The target is DNA gyrase subunit A from Nocardioides.

Target sequence: MTFGRSVNDVRNDLRNAQEYIQVIEAILVAANDAHGVLDVVLLASGQPAARRALEEQYGLTEMQATAVLDMQLGRLNAVDVAEFERHYQELVERVATLTAELAAR

Starting minibinder: SREEIRALERELPGLREEEAELREELEEMEADGDADPEDIEAVKEEIDEVLRDIVSVGNATIELSMQ

Predicted starting complex, target first:
């Protein structure tokens, strides 16, 4: 039995899952418009400017734009993108489960 | 492994707290009107570093979860 799992542990798991979703969404934005993302970076006068431009042009949060700038370009191959899409769906289901668990408490 | 994921996730609360403290400091400096622009930029750079650390932990966790 799992009676020892606190409400705070569940809340932390939910917050973590929601952040991982945000990171994967950012990766998928880049996968969907890699040429556009690269154009933004190549024209920027530094990383802070590149991050702000990504936030504005793609509607990304500051964390998401950081994730785009930090990702390895080699991760944009079709196999890895499909894996990111699958994991995204797993996280969406996990968020739903954790949300229901909190509501039941 | 799940143990490795849990170890990585344990780093997140401290990093989030550090980010919140730095953002509060930045907000106070920007409201002050007398704050040195170089000090404001230094705090912004610290926030950038913490954000990169949070993203790095997230990426590592995502990688482990996918394998």
């Amino acid at each position: 039995m799992t009676f020892g799992r606190s409400v705070n542990d569940v809340r932390n798991d939910l917050r973590n899952a929601q952040e991982y979703i945000q990171v994967i969404e950012a990766i998928l934005v880049a996968a969907n418009d890699a040429h556009g993302v690269l154009d933004v970076v190549l024209l920027a006068s530094g990383q802070p400017a590149a991050r702000r431009a990504l936030e504005e042009q793609y509607g990304l949060t500051e964390m998401q734009a950081t994730a785009v700038l930090d990702m390895q370009l080699g991760r944009l191959n079709a196999v890895d993108v499909a894996e990111f899409e699958r994991h995204y769906q797993e996280l969406v289901e996990r968020v739903a489960t954790l949300t229901a668990e909190l509501a039941a408490r | 492994s799940r143990e490795e994921i849990r170890a990585l996730e344990r780093e997140l609360p401290g990093l989030r707290e550090e980010e919140a403290e730095l953002r509060e400091e930045l907000e106070e400096m920007e409201a002050d009107g007398d704050a040195d622009p170089e000090d404001i930029e230094a705090v912004k750079e610290e926030i950038d570093e913490v954000l990169r650390d949070i993203v790095s932990v997230g990426n590592a966790t995502i990688e482990l979860s996918m394998q």

All structures and binding effects described here are computed rather than observed.

The binder's Arg16 lies against the target's Arg15, hydrogen-bonds to Asn16 and forms a salt bridge with Glu19. Does R16D help, hurt or make no difference? It is predicted to hurt badly. No reliable bound arrangement emerges, probably because a short, negative side chain gives up the bridge and repels the target's Glu19. The starting design remains the baseline, the best so far.

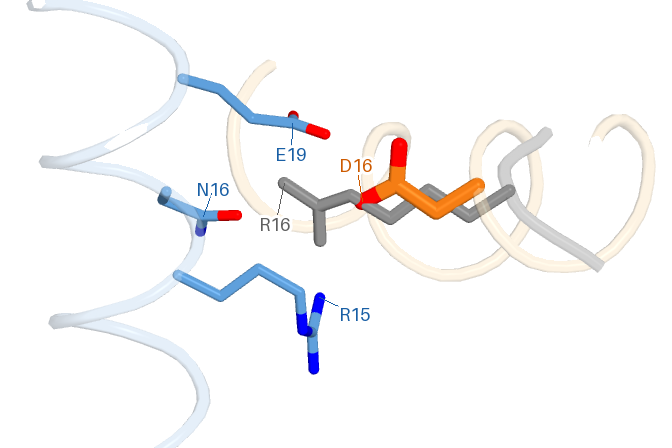
R16D beside target Arg15, Asn16 and Glu19, with the old side chain gray, the new one orange and target residues blue. Only one of the repeated predictions is pictured each time, with dashes for its possible hydrogen bonds; some don't hold up in repeat predictions, and the text doesn't count them.

The binder's Glu9 touches and hydrogen-bonds to the target's Tyr20, close to the negative Asp13. After E9G, how well does the design bind? About as well as before, by prediction. The Gly9 backbone hydrogen-bonds to target Asn16, while binder Leu12, Pro13 and Arg16 gain contacts with target Asn16 or Asn12. These gains and reduced repulsion may offset the lost side chain. The baseline stays.

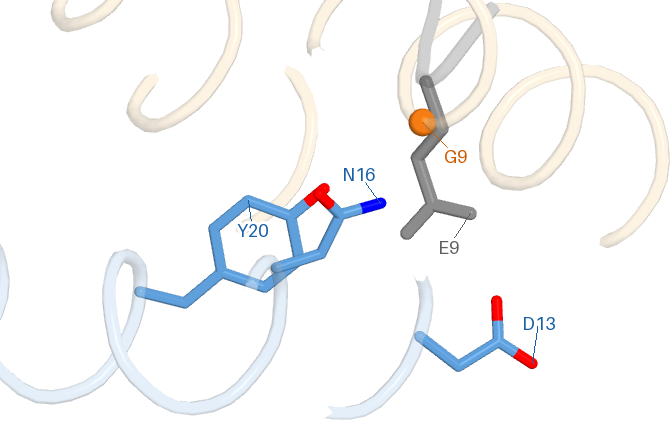
E9G with target Asp13, Asn16 and Tyr20.

Binder Arg16 and Asp48 form salt bridges with target Glu19 and Arg51, respectively. Is R16A/D48N good or bad for binding? Bad, in the prediction, so it is dropped. Ala16 has no lasting contact, whereas Asn48 hydrogen-bonds to target Arg51 and Thr66. Losing both bridges plausibly costs more than those bonds return, though this step cannot separate the two substitutions.

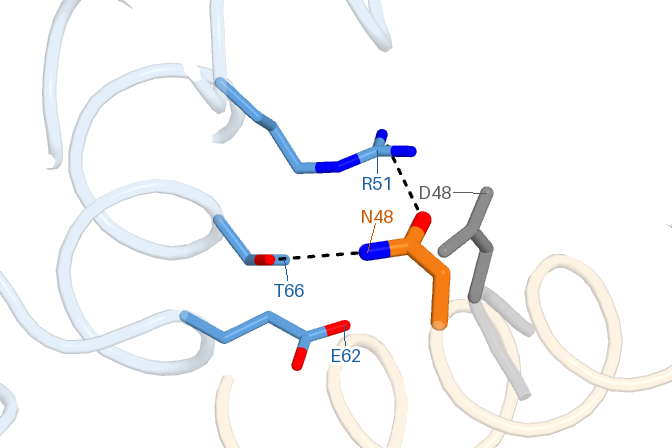
D48N with target Arg51, Glu62 and Thr66.

The binder's Ile62 nestles among the target's Tyr20, Val23, Ile24 and Phe84. Would I62V be worth keeping? No, predicted binding falls sharply, and the binder cannot be placed with confidence. Valine is only one carbon smaller, which suggests that this hydrophobic patch needs to be filled closely.

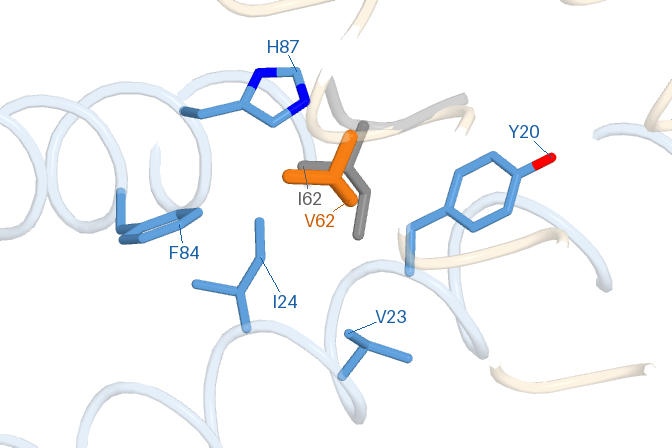
I62V with target Tyr20, Val23, Ile24 and Phe84.

Binder Asp48 pairs with target Arg51. Should we expect D48E to leave binding intact or change it? Predicted binding stays about level. Glu48 keeps the salt bridge and rests against the arginine, so the pairing appears to tolerate either length of acid. The baseline retains Asp48.

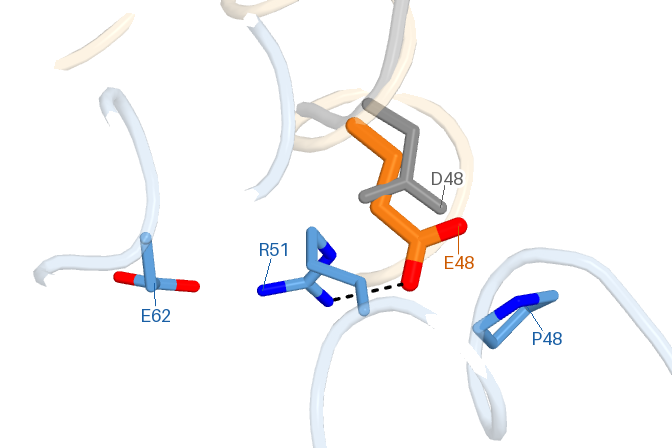
D48E with target Pro48, Arg51 and Glu62.

Binder Gly58, in the second helix, only grazes target Tyr20. Is G58Q helpful, harmful or neutral? Helpful, as computed. Gln58 hydrogen-bonds to target Glu19 and lies against Tyr20 and Val23, although binder Ile62 loses touch with target Phe84. Glutamine probably fills vacant space while offering a polar tip, and it generally suits a helix better than glycine. G58Q enters the baseline.

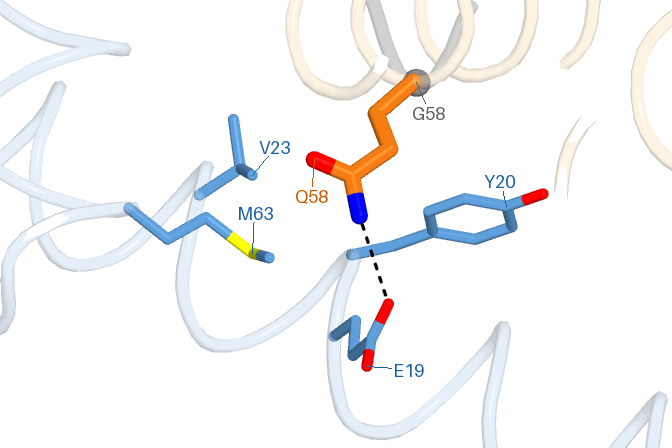
G58Q with target Glu19, Tyr20, Val23 and Met63.

Binder Glu9 contacts target Tyr20, while binder Arg52 now just brushes target Gln47 and Thr66. How well does the design bind after E9D/R52H? Less well, the prediction says. Asp9 hydrogen-bonds to target Asn12, Asn16 and Tyr20 but remains near Asp13, and His52 meets target Thr66 and hydrogen-bonds to Asp70. These added contacts do not explain the decline, and neither substitution is kept.

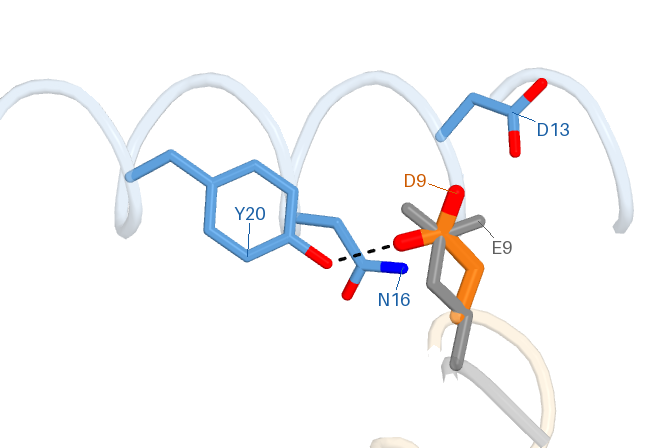
E9D with target Asp13, Asn16 and Tyr20.

Binder Arg16 still engages target Arg15, Asn16 and Glu19. Is R16Y good or bad for binding? It is predicted to be very bad and is set aside. Tyr16 keeps only the contact with target Arg15, and binder Gln58 loses its hydrogen bond to target Glu19. An aromatic ring apparently cannot replace arginine's charge and polar reach.

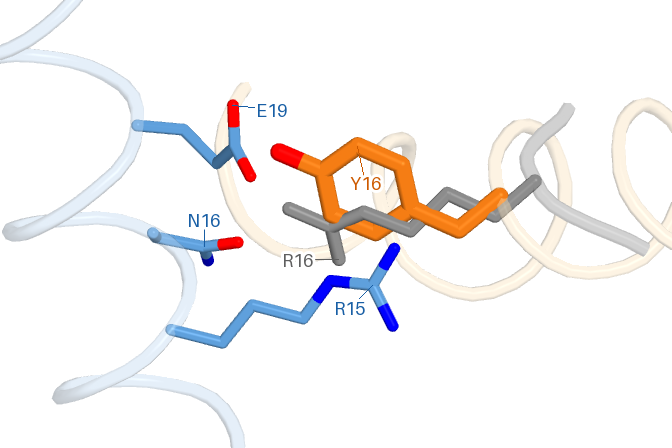
R16Y with target Arg15, Asn16 and Glu19.

Binder Val55 sits against target Thr66 and Ala67, and binder Gln58 against target Glu19, Tyr20 and Val23. Would V55Q/Q58F be worth adopting? No, modelled binding drops steeply, with no dependable placement of the binder. Glutamine may be too long and polar for position 55, and phenylalanine cannot supply the hydrogen bond at 58. Either or both could be responsible.

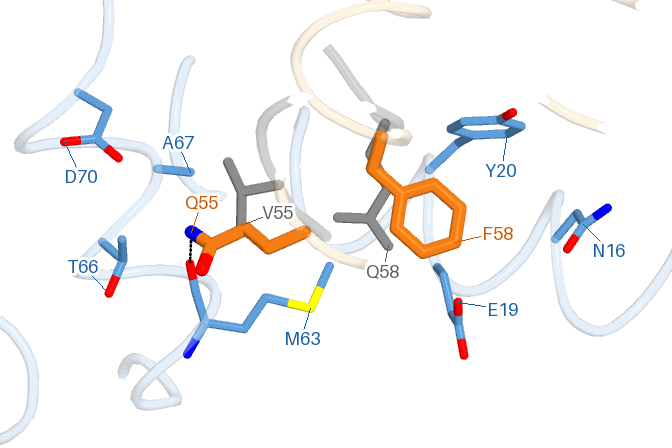
V55Q/Q58F with target Glu19, Tyr20, Thr66 and Ala67.

In the baseline, binder Ile62 touches target Tyr20, Val23 and Ile24. Should I62L leave binding intact or change it? The predicted change is for the worse, so isoleucine stays. Leu62 reaches the same residues, and binder Glu63 adds packing against target Arg75, so the contacts alone offer no explanation. Together with I62V, this suggests that both size and branching matter here.

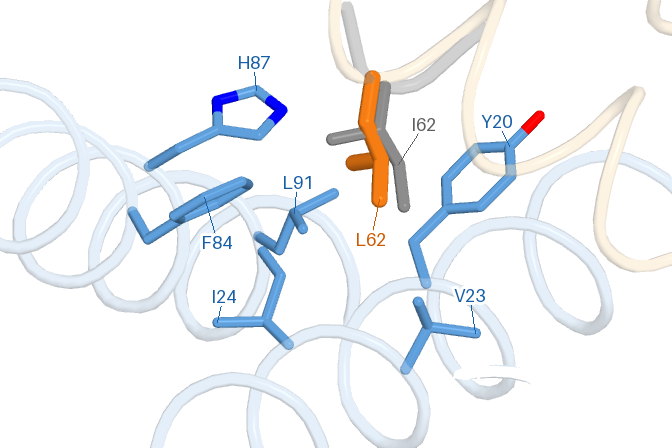
I62L with target Tyr20, Val23, Ile24 and Phe84.

Binder Arg16 bridges to target Glu19, and binder Met66 lies across target Glu83, Phe84 and His87. Does R16H/M66Y help, hurt or do neither? It hurts predicted binding greatly and is discarded. His16 still touches target Arg15 but offers Glu19 only a hydrogen bond, while Tyr66 retains only target His87. The missing salt bridge and reduced packing may both contribute.

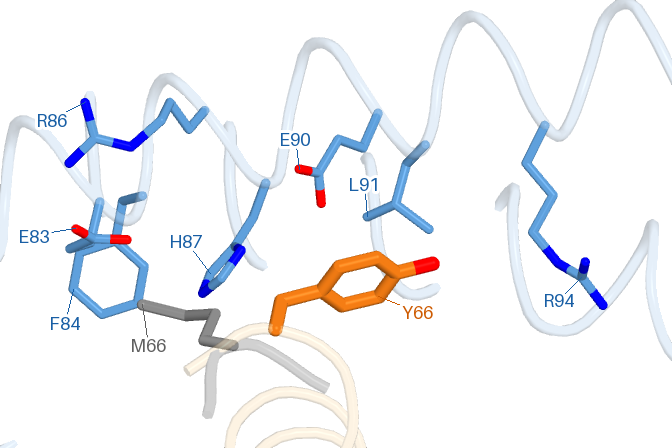
M66Y with target Glu83, Phe84, Arg86 and His87.

Binder Ser65 scarcely reaches target His87. After S65M, how well does the design bind? It is expected to bind about as well as before. Met65 settles against target Tyr20 and His87, but the extra contact brings no clear gain, perhaps because it lies at the rim of the interface. The baseline keeps serine.

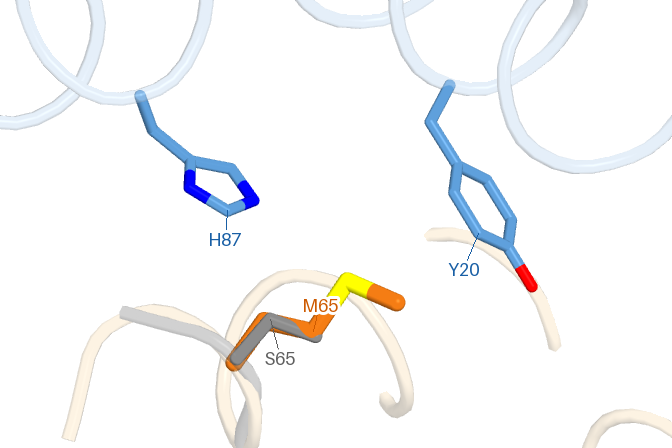
S65M with target Tyr20 and His87.

Binder Arg23 forms a salt bridge with target Glu62, and binder Leu51 lightly touches target Glu62 and Thr66. Is R23Y/L51Y good or bad for binding? Very bad, as modelled, and the baseline stands. Both tyrosines hydrogen-bond to target Glu62, and Tyr51 also leans against it. Two large rings may fit poorly around one glutamate, but their separate effects are unknown.

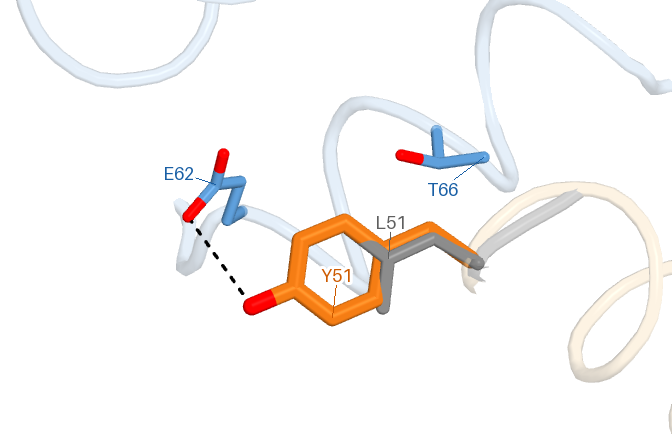
L51Y with target Glu62 and Thr66.

Binder Arg23 pairs with target Glu62, while binder Met66 covers target Glu83, Phe84 and His87. Would R23A/M66A be worth keeping? No, computed binding declines severely. Ala23 makes no steady contact, Ala66 hardly reaches target His87, and the binder's own Glu19 now lies near the like-charged target Glu62. Alanine is probably too short at one or both positions.

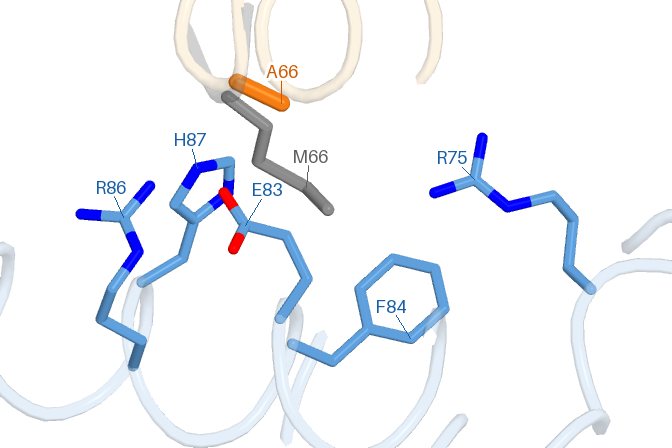
M66A with target Glu83, Phe84 and His87.

Should we expect R23Q, which removes the binder's salt bridge to target Glu62, to change binding? The prediction leaves it essentially intact, and the baseline is unchanged. Gln23 hydrogen-bonds to that glutamate, which seems sufficient even with binder Glu19 again nearby. The charge at 23 thus looks dispensable, so the previous step's loss more likely came from removing Met66, losing all contact at 23, or both.

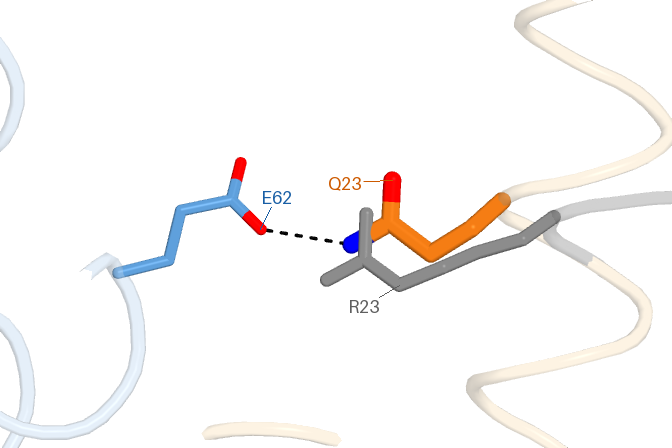
R23Q with target Glu62.

Binder Glu9 hydrogen-bonds to target Tyr20 but sits near the similarly charged Asp13. Is E9R helpful, harmful or neutral? It is predicted to be very harmful and is dropped. No trustworthy bound structure results, so contacts cannot explain the loss. Since glycine was tolerated, arginine's bulk or positive charge is a likelier cause than the absence of glutamate.

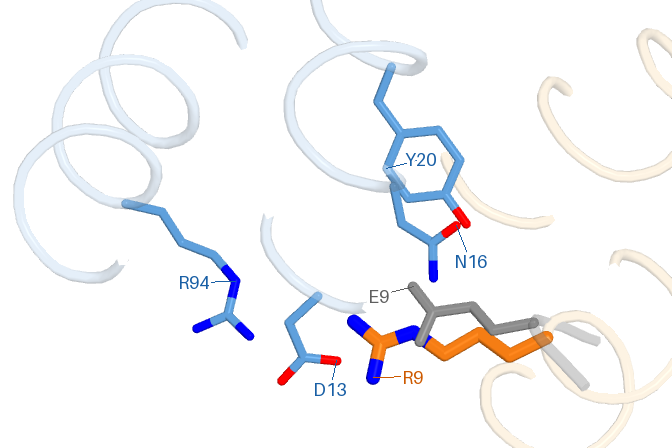
E9R with target Asp13, Asn16, Tyr20 and Arg94.

Binder Thr61 rests on target Tyr20, and binder Glu63 bridges to target Arg75. After T61V/E63D, how well does the design bind? Better than before, by prediction. Val61 and Asp63 preserve those contacts, and binder Ile62 regains target Phe84. Valine may suit the aromatic ring better than polar threonine, and the shorter acid may adjust how the helix sits, but neither can be credited alone. Both join the baseline.

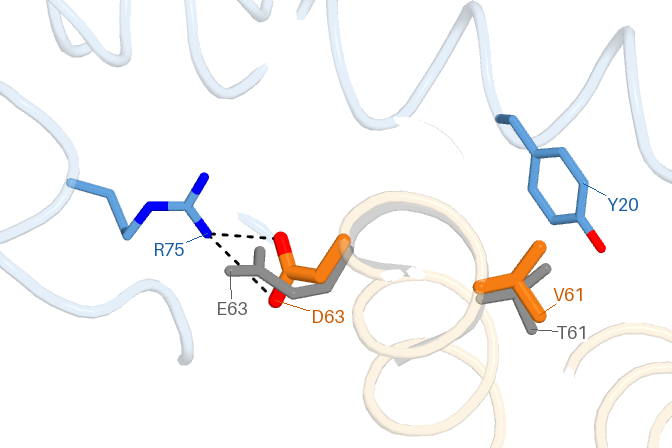
T61V/E63D with target Tyr20 and Arg75.

Binder Leu51 now lies against target Glu62, and binder Val61 against target Tyr20. Is L51S/V61M good or bad for binding? Very bad, in the prediction, with no convincing placement of the binder. Serine may give up useful packing, and methionine may be too long where compact, branched residues fit. Neither is carried forward.

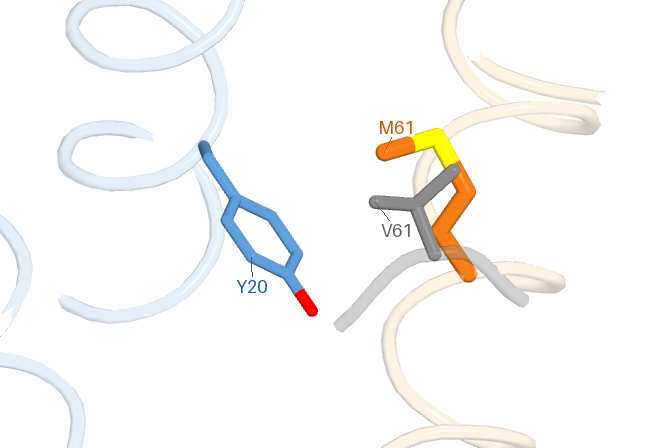
V61M with target Tyr20.

The best design overall carries G58Q/T61V/E63D. It has a confidently modelled interface and is predicted to bind far better than the starting design.

Final sequence: SREEIRALERELPGLREEEAELREELEEMEADGDADPEDIEAVKEEIDEVLRDIVSVQNAVIDLSMQ

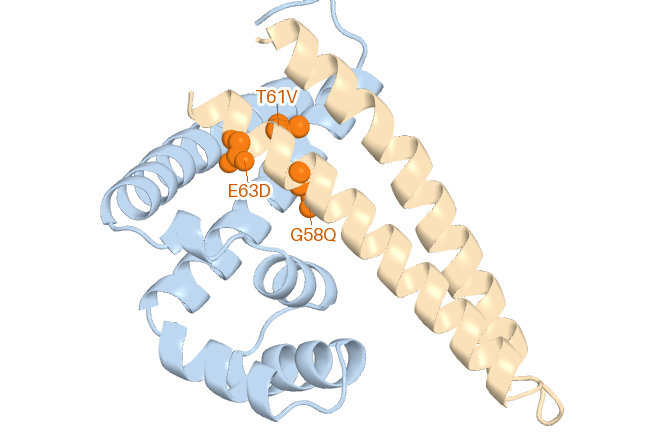
The final complex, with the target pale blue, the binder pale orange and side chains that differ from the start as orange spheres.

The predictions favor a binder whose second helix fits closely against the target's Tyr20, Val23, Ile24 and Phe84. On the binder, that means isoleucine at 62, a compact residue such as valine at 61, and glutamine at 58 to combine packing with a hydrogen bond to target Glu19. Binder Leu51, Val55 and Met66 extend this surface and appear worth preserving, although each was changed only alongside another residue.

Around this core, the predictions favor binder Arg16 facing target Glu19, acids at binder positions 48 and 63 facing target Arg51 and Arg75, and arginine or glutamine at binder position 23 facing target Glu62. They weigh against replacing binder Arg16, shrinking or reshaping Ile62, placing arginine at 9, or introducing tyrosines at both 23 and 51. Extra contacts alone do not ensure better predicted binding, which seems to depend more on matching each site's shape and charge.